The target is a molybdenum ABC transporter substrate-binding protein from Phytoactinopolyspora, possibly a single domain of it: MTRMTRFTALAAAVAIALPLASCGGDADYCDTVQDVMDEYQGFGVDDPADSDGINELASSIEDIADAAPDDIESDWRVTADALRTLADMDDPEVLDPETQQQFEEAQPSFDNISQHVMDECDIDLA

The starting antibody Fv: VH: EVQLVESGGGLVQPGGSLRLSCAASGFVFLLLTMSWVRQAPGKGLEWVANIDAGGGDTYYLDSLKGRFTISRDNAKNSLYLQMNSLRAEDTAVYYCARYMGIFSSALDPWGQGTLVTVSS VL: DIQMTQSPSSLSASVGDRVTITCRASQGINRKLAWYQQKPGKAPKLLLYAASILASGVPSRFSGSGSGTDFTLTISSLQPEDFATYYCQQGYSGKYTFGQGTKVEIK

Residues are numbered sequentially along each chain; those marked VH or VL belong to the antibody, and the rest to the target. Initially, VH CDR-H3 lies against Phe43, Trp76, Phe110, Ile113 and Leu125, while CDR-H1 meets Val45, Pro48, Leu86, Leu95 and Phe103. VL CDR-L1 faces the acidic tail around Asp124. All structures and effects here come from computation, and none has been checked by experiment. Each trial is compared with the incumbent, the best design so far.

Trial 1. What does VH Met100Lys + VL Lys32Val do? The methionine has no stable target contact; the lysine forms a salt bridge and a backbone hydrogen bond with Asp124.

Prediction: The pair is predicted to boost binding and becomes the incumbent. The pose moves, with VL Val32 against Ala126 and VH Lys100 grazing Gly42. The salt bridge appears dispensable, but neither swap can be credited alone.

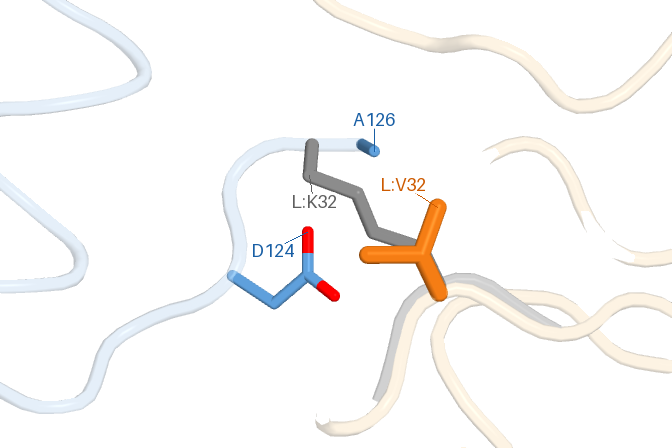
VL Lys32Val near Asp124 and Ala126, with the old side chain gray, the new one orange and target residues blue. Only one of the repeated predictions is pictured each time, with dashes for its possible hydrogen bonds; the description keeps to bonds found in a majority of the models.

Trial 2. How does VH Val28Ser + VL Val32Lys + VL Ser52Asp fare? VH Val28 touches Val45, Pro48 and Leu86, VL Val32 touches Ala126, and VL Ser52 has no steady partner.

Prediction: Predicted affinity falls. In a shifted pose, the Asp124 salt bridge returns, VL Asp52 finds no partner and VH Ser28 keeps only Pro48. Lost nonpolar contact may contribute.

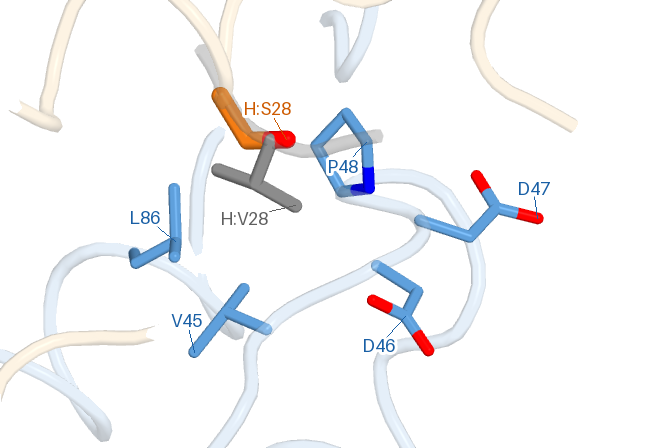
VH Val28Ser near Val45, Pro48 and Leu86.

Trial 3. What follows from VH Asp57Ile, at a CDR-H2 position without lasting target contact?

Prediction: This is a predicted loss. Isoleucine makes no steady contact either, so the contacts leave the result unexplained.

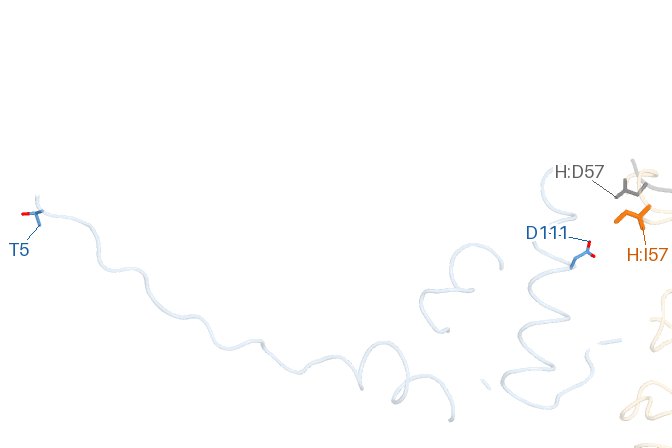
VH Asp57Ile with Thr5 and Asp111.

Trial 4. What happens with VH Val28Trp, where valine rests on Val45, Pro48 and Leu86?

Prediction: Predicted affinity rises, and the swap is kept. As the pose adjusts, tryptophan contacts Pro48, Ile54, Leu86 and Pro92 and hydrogen-bonds to the Asp47 backbone. Its broad ring probably covers nonpolar surface beyond valine's reach.

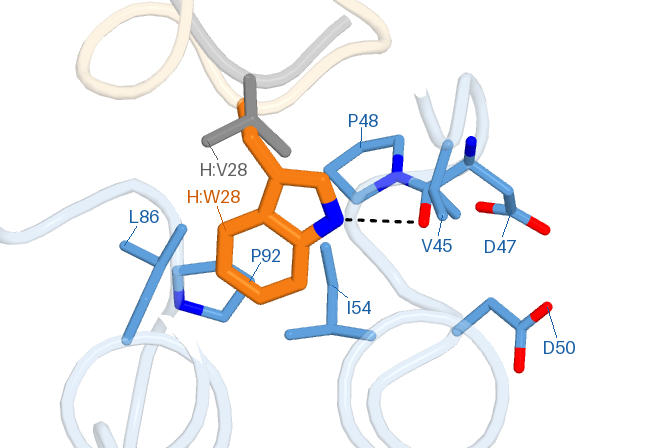
VH Val28Trp among Asp47, Pro48, Ile54, Leu86 and Pro92.

Trial 5. What about VH Trp28Ser + VH Leu31Phe + VH Ser105Asn? The tryptophan holds the contacts just described, the leucine touches Leu83 and Phe103, and the serine skims Ala126.

Prediction: A large predicted loss follows, with no reliable pose from which to read contacts. Removing the tryptophan is a plausible cause, though the swaps cannot be separated.

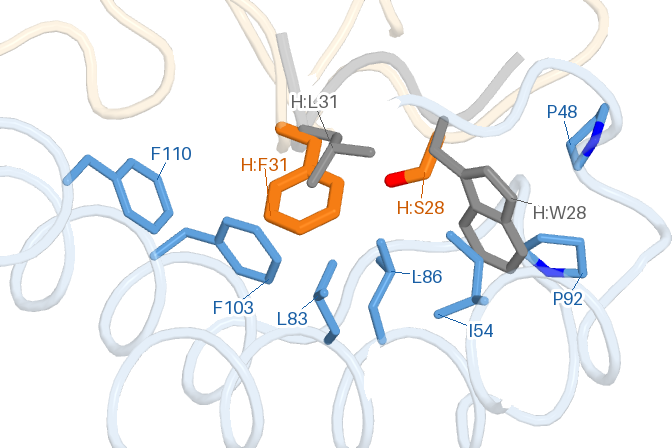
VH Trp28Ser + VH Leu31Phe overlaid on the earlier pose, near Pro48, Leu86 and Phe103.

Trial 6. How does VL Tyr49Leu compare, given that this framework tyrosine only brushes Gln41 and Gly42?

Prediction: Predicted affinity is essentially unchanged, and the incumbent stays. Leucine brushes the same residues, suggesting that the ring adds little.

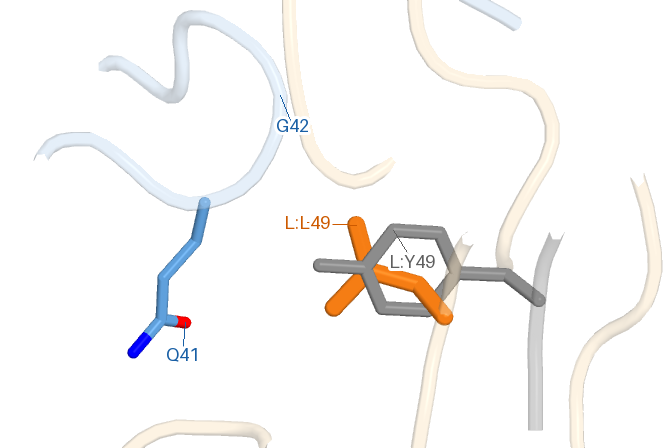
VL Tyr49Leu beside Gln41 and Gly42.

Trial 7. What comes of VH Gly26Asp + VH Ser105Thr + VL Tyr49Leu? The old residues lightly touch Asp46 through Pro48, Ala126, and Gln41 and Gly42, respectively.

Prediction: The trio yields a large predicted gain and becomes the incumbent. In a new pose, VH Asp26 settles against Pro48, VH Thr105 against Ala126 and VL Leu49 against Gln41, while VH Phe27 gains Met89 and Pro92. Since the VL swap alone was neutral, the benefit probably involves the VH swaps or the combination.

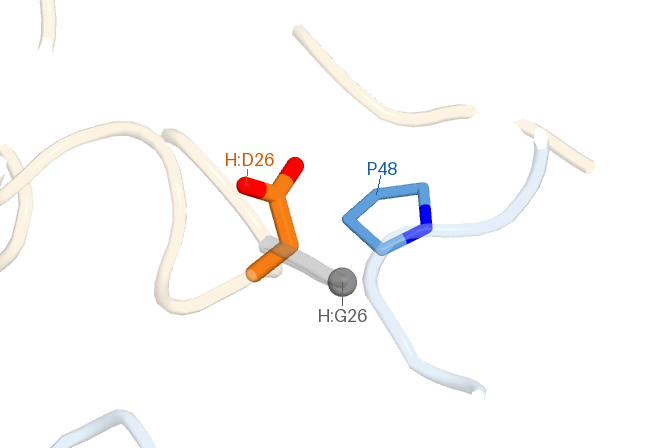
VH Gly26Asp beside Pro48, with the old binder overlaid on the new pose.

Trial 8. Where does VH Asp26Tyr + VL Val32Leu + VL Ser56Glu lead? The aspartate touches Pro48, the valine touches Asp124 and Ala126, and the serine hydrogen-bonds to Gln41 and Asp46.

Prediction: Predicted affinity falls sharply, and the pose shifts. VH Tyr26 adds Glu93 and VL Leu32 keeps the same partners, but VL Glu56 loses the hydrogen bonds. Repulsion from Asp46 may be part of the cost.

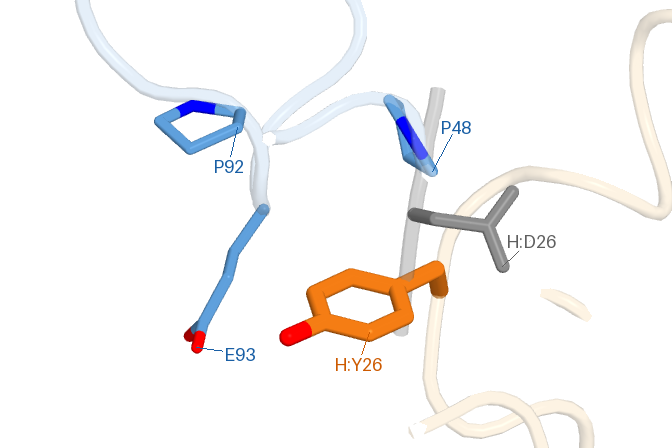
VH Asp26Tyr near Pro48, Pro92 and Glu93.

Trial 9. What is the effect of VH Arg98Tyr, where the CDR-H3 arginine just grazes Pro48?

Prediction: The swap is predicted to diminish binding. Tyrosine has no stable target contact. Arginine might support the loop or complement this acidic target, but the contacts do not settle the matter.

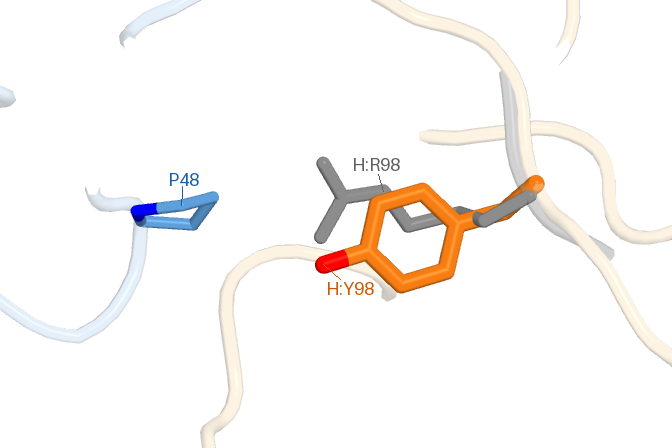
VH Arg98Tyr with Pro48.

Trial 10. How does VH Leu31Phe + VH Ser104Gln + VL Leu54Gly perform? VH Leu31 lies on Phe103, VH Ser104 lies on Gly42, and VL Leu54 skims Gln41.

Prediction: The result is a large predicted loss. VH Phe31 reaches Leu86, Thr99, Gln100 and Phe103, while the other new residues make only glancing contacts. The pose moves, and VH Trp28 loses Gly44 and Leu83, so added bulk may displace useful neighbors.

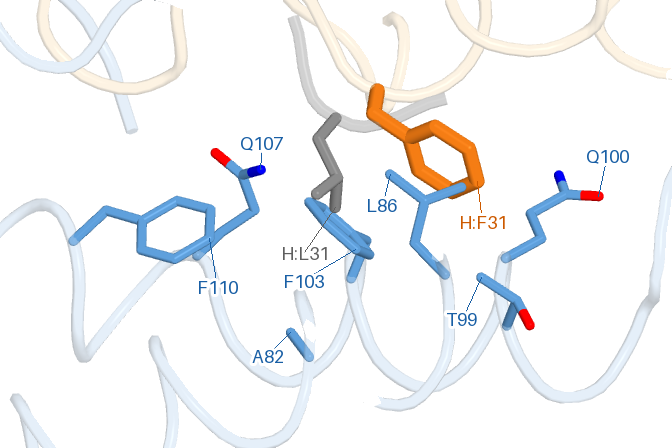
VH Leu31Phe among Leu86, Thr99, Gln100 and Phe103.

Trial 11. What does VH Phe27Ser do, where the ring lies against Leu86, Met89, Asp91 and Pro92?

Prediction: Predicted affinity drops. Serine hydrogen-bonds to the Pro92 backbone and touches Leu95, which apparently cannot replace the ring's nonpolar coverage.

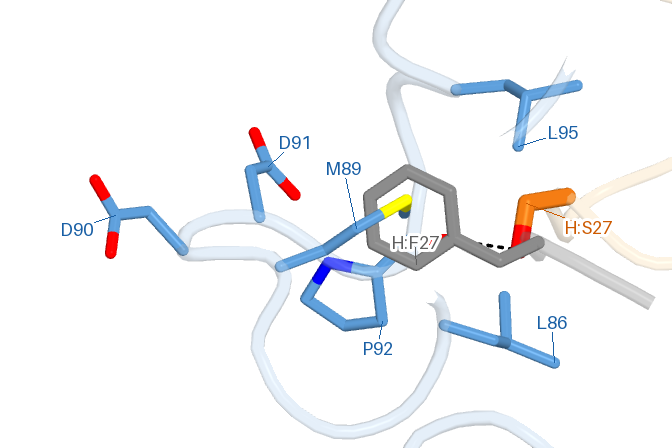
VH Phe27Ser near Leu86, Met89, Pro92 and Leu95.

Trial 12. What about VH Trp28Arg? The tryptophan now contacts Gly44, Val45, Pro48, Leu57, Leu83 and Leu86.

Prediction: Predicted binding holds about level, so tryptophan stays. Arginine hydrogen-bonds to the Pro48 backbone and lies along Pro48, Ala49, Ile54, Leu86 and Pro92. Reach may therefore matter more here than aromaticity.

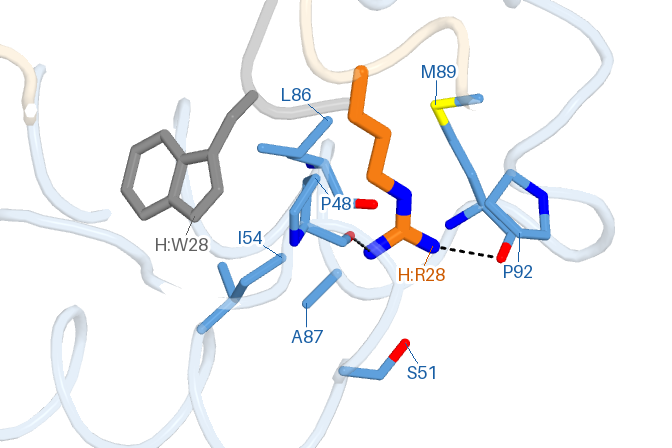
VH Trp28Arg among Pro48, Ile54, Leu86 and Pro92.

Trial 13. What happens with VH Phe103Asp, where the ring sits among Phe43, Trp76, Phe110, Ile113 and Leu125?

Prediction: The swap is predicted to diminish binding severely, and no dependable pose emerges. It likely removes an anchor and presents a charge to a hydrophobic pocket.

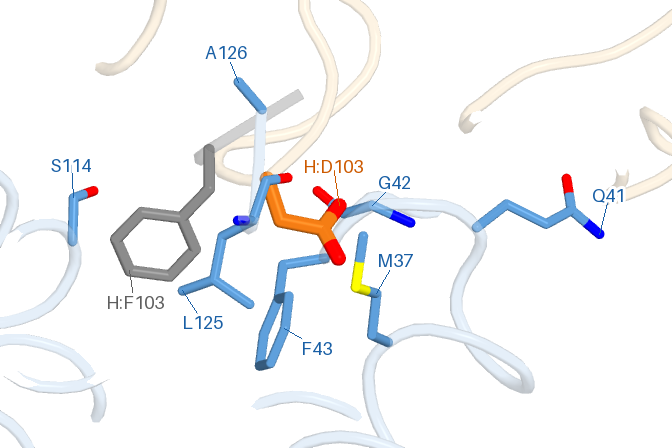
VH Phe103Asp overlaid on the earlier pose, near Phe43, Ser114 and Leu125.

Trial 14. What follows from VH Tyr99His, at a CDR-H3 position with no steady target partner?

Prediction: This is a predicted gain, and it becomes the incumbent. Histidine has no steady partner either, but VH Leu31 gains Leu86 and VL Ser56 packs against Asp46. Any benefit is presumably indirect, perhaps through loop shape.

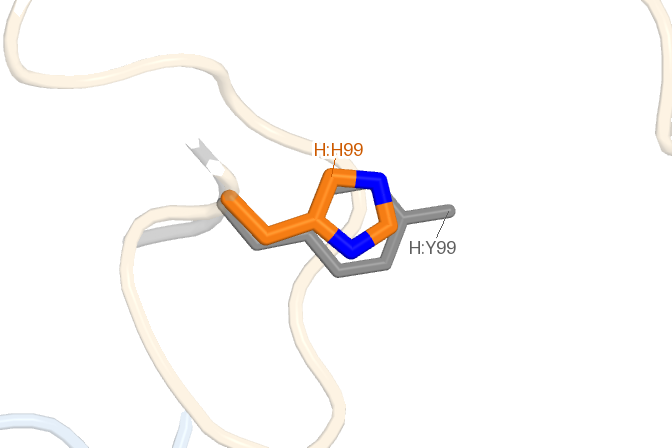
VH Tyr99His, with no target residue close enough to draw.

Trial 15. How does VL Ile53Val fare, where the CDR-L2 isoleucine rests on Gln41?

Prediction: Predicted affinity falls steeply. Valine still touches Gln41, but the pose shifts and CDR-H1 loses contacts with Leu83, Met89 and Asp91. Isoleucine may help set the docking angle; the local contact alone does not explain the loss.

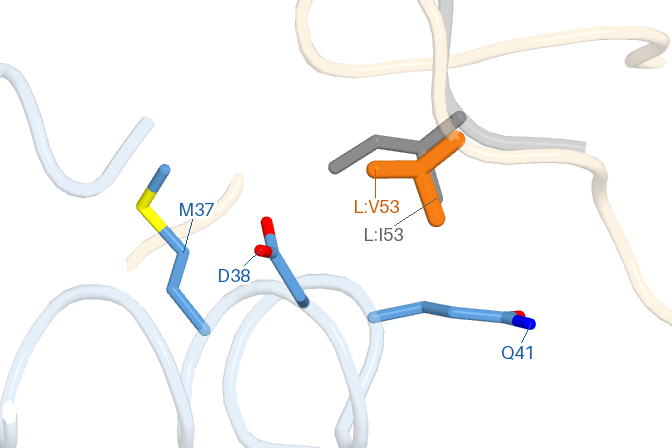
VL Ile53Val near Met37, Asp38 and Gln41.

Trial 16. What comes of VH Leu31Asp + VH Gly101Tyr + VL Ile53Leu? The leucine contacts Ala82, Leu86, Phe103 and Phe110, the glycine skims Gly42 through Gly44, and the isoleucine touches Gln41.

Prediction: The set brings a large predicted loss and no trustworthy pose. A charge on nonpolar surface and crowding at the glycine are both possible causes.

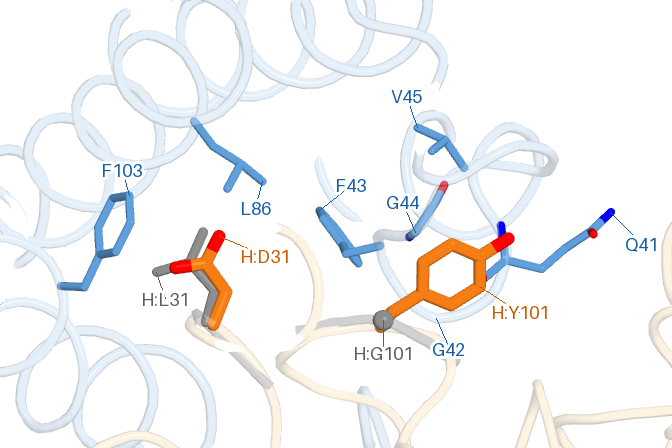
VH Leu31Asp + VH Gly101Tyr overlaid on the earlier pose, near Gly42, Phe43, Leu86 and Phe103.

Trial 17. What does VH Gly101His do, where glycine lightly touches Gly42, Phe43 and Gly44?

Prediction: It is predicted to diminish binding greatly. Histidine presses on all three, the pose moves, and CDR-H1 loses contacts with Leu83, Met89 and Asp91. There seems to be little room for a bulky side chain, consistent with the tyrosine variant.

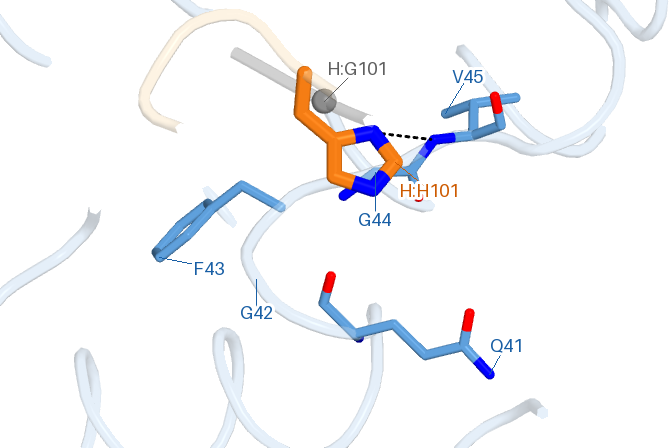
VH Gly101His beside Gly42, Phe43 and Gly44.

The best design overall comes from trial 14 and is predicted to bind far better than the start, with a confidently modelled interface. It carries VH Gly26Asp + Val28Trp + Tyr99His + Met100Lys + Ser105Thr and VL Lys32Val + Tyr49Leu.

Its sequences: VH: EVQLVESGGGLVQPGGSLRLSCAASDFWFLLLTMSWVRQAPGKGLEWVANIDAGGGDTYYLDSLKGRFTISRDNAKNSLYLQMNSLRAEDTAVYYCARHKGIFSTALDPWGQGTLVTVSS VL: DIQMTQSPSSLSASVGDRVTITCRASQGINRVLAWYQQKPGKAPKLLLLAASILASGVPSRFSGSGSGTDFTLTISSLQPEDFATYYCQQGYSGKYTFGQGTKVEIK

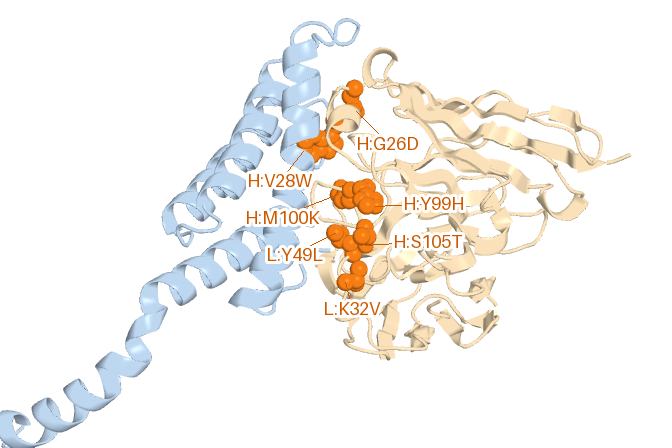
The final complex, with the target pale blue, the binder pale orange and side chains that differ from the start as orange spheres.

For this target, the predictions favor two hydrophobic anchors. In CDR-H3, VH Phe103 fills the pocket around Phe43, Trp76 and Phe110, while VH Ile102 bonds backbone to backbone with Gly42 and Phe43. In CDR-H1, they favor a ring at VH 27 against Met89 and Pro92, and a long side chain, tryptophan or arginine, at VH 28 against Pro48 and Leu86. Leucines at VH 30 and 31 cover the target's Phe103.

Around these anchors, the predictions favor glycine at VH 101, isoleucine at VL 53 against Gln41, and, for less clear reasons, VH Asp57, VH Arg98 and VH His99. Support for VH Asp26, VH Lys100, VH Thr105, VL Val32 and the hydrogen-bonding VL Ser56 comes only from combined swaps. The predictions disfavor shrinking the anchors, putting acidic side chains on the nonpolar patches, and crowding the loop from Gly42 to Gly44.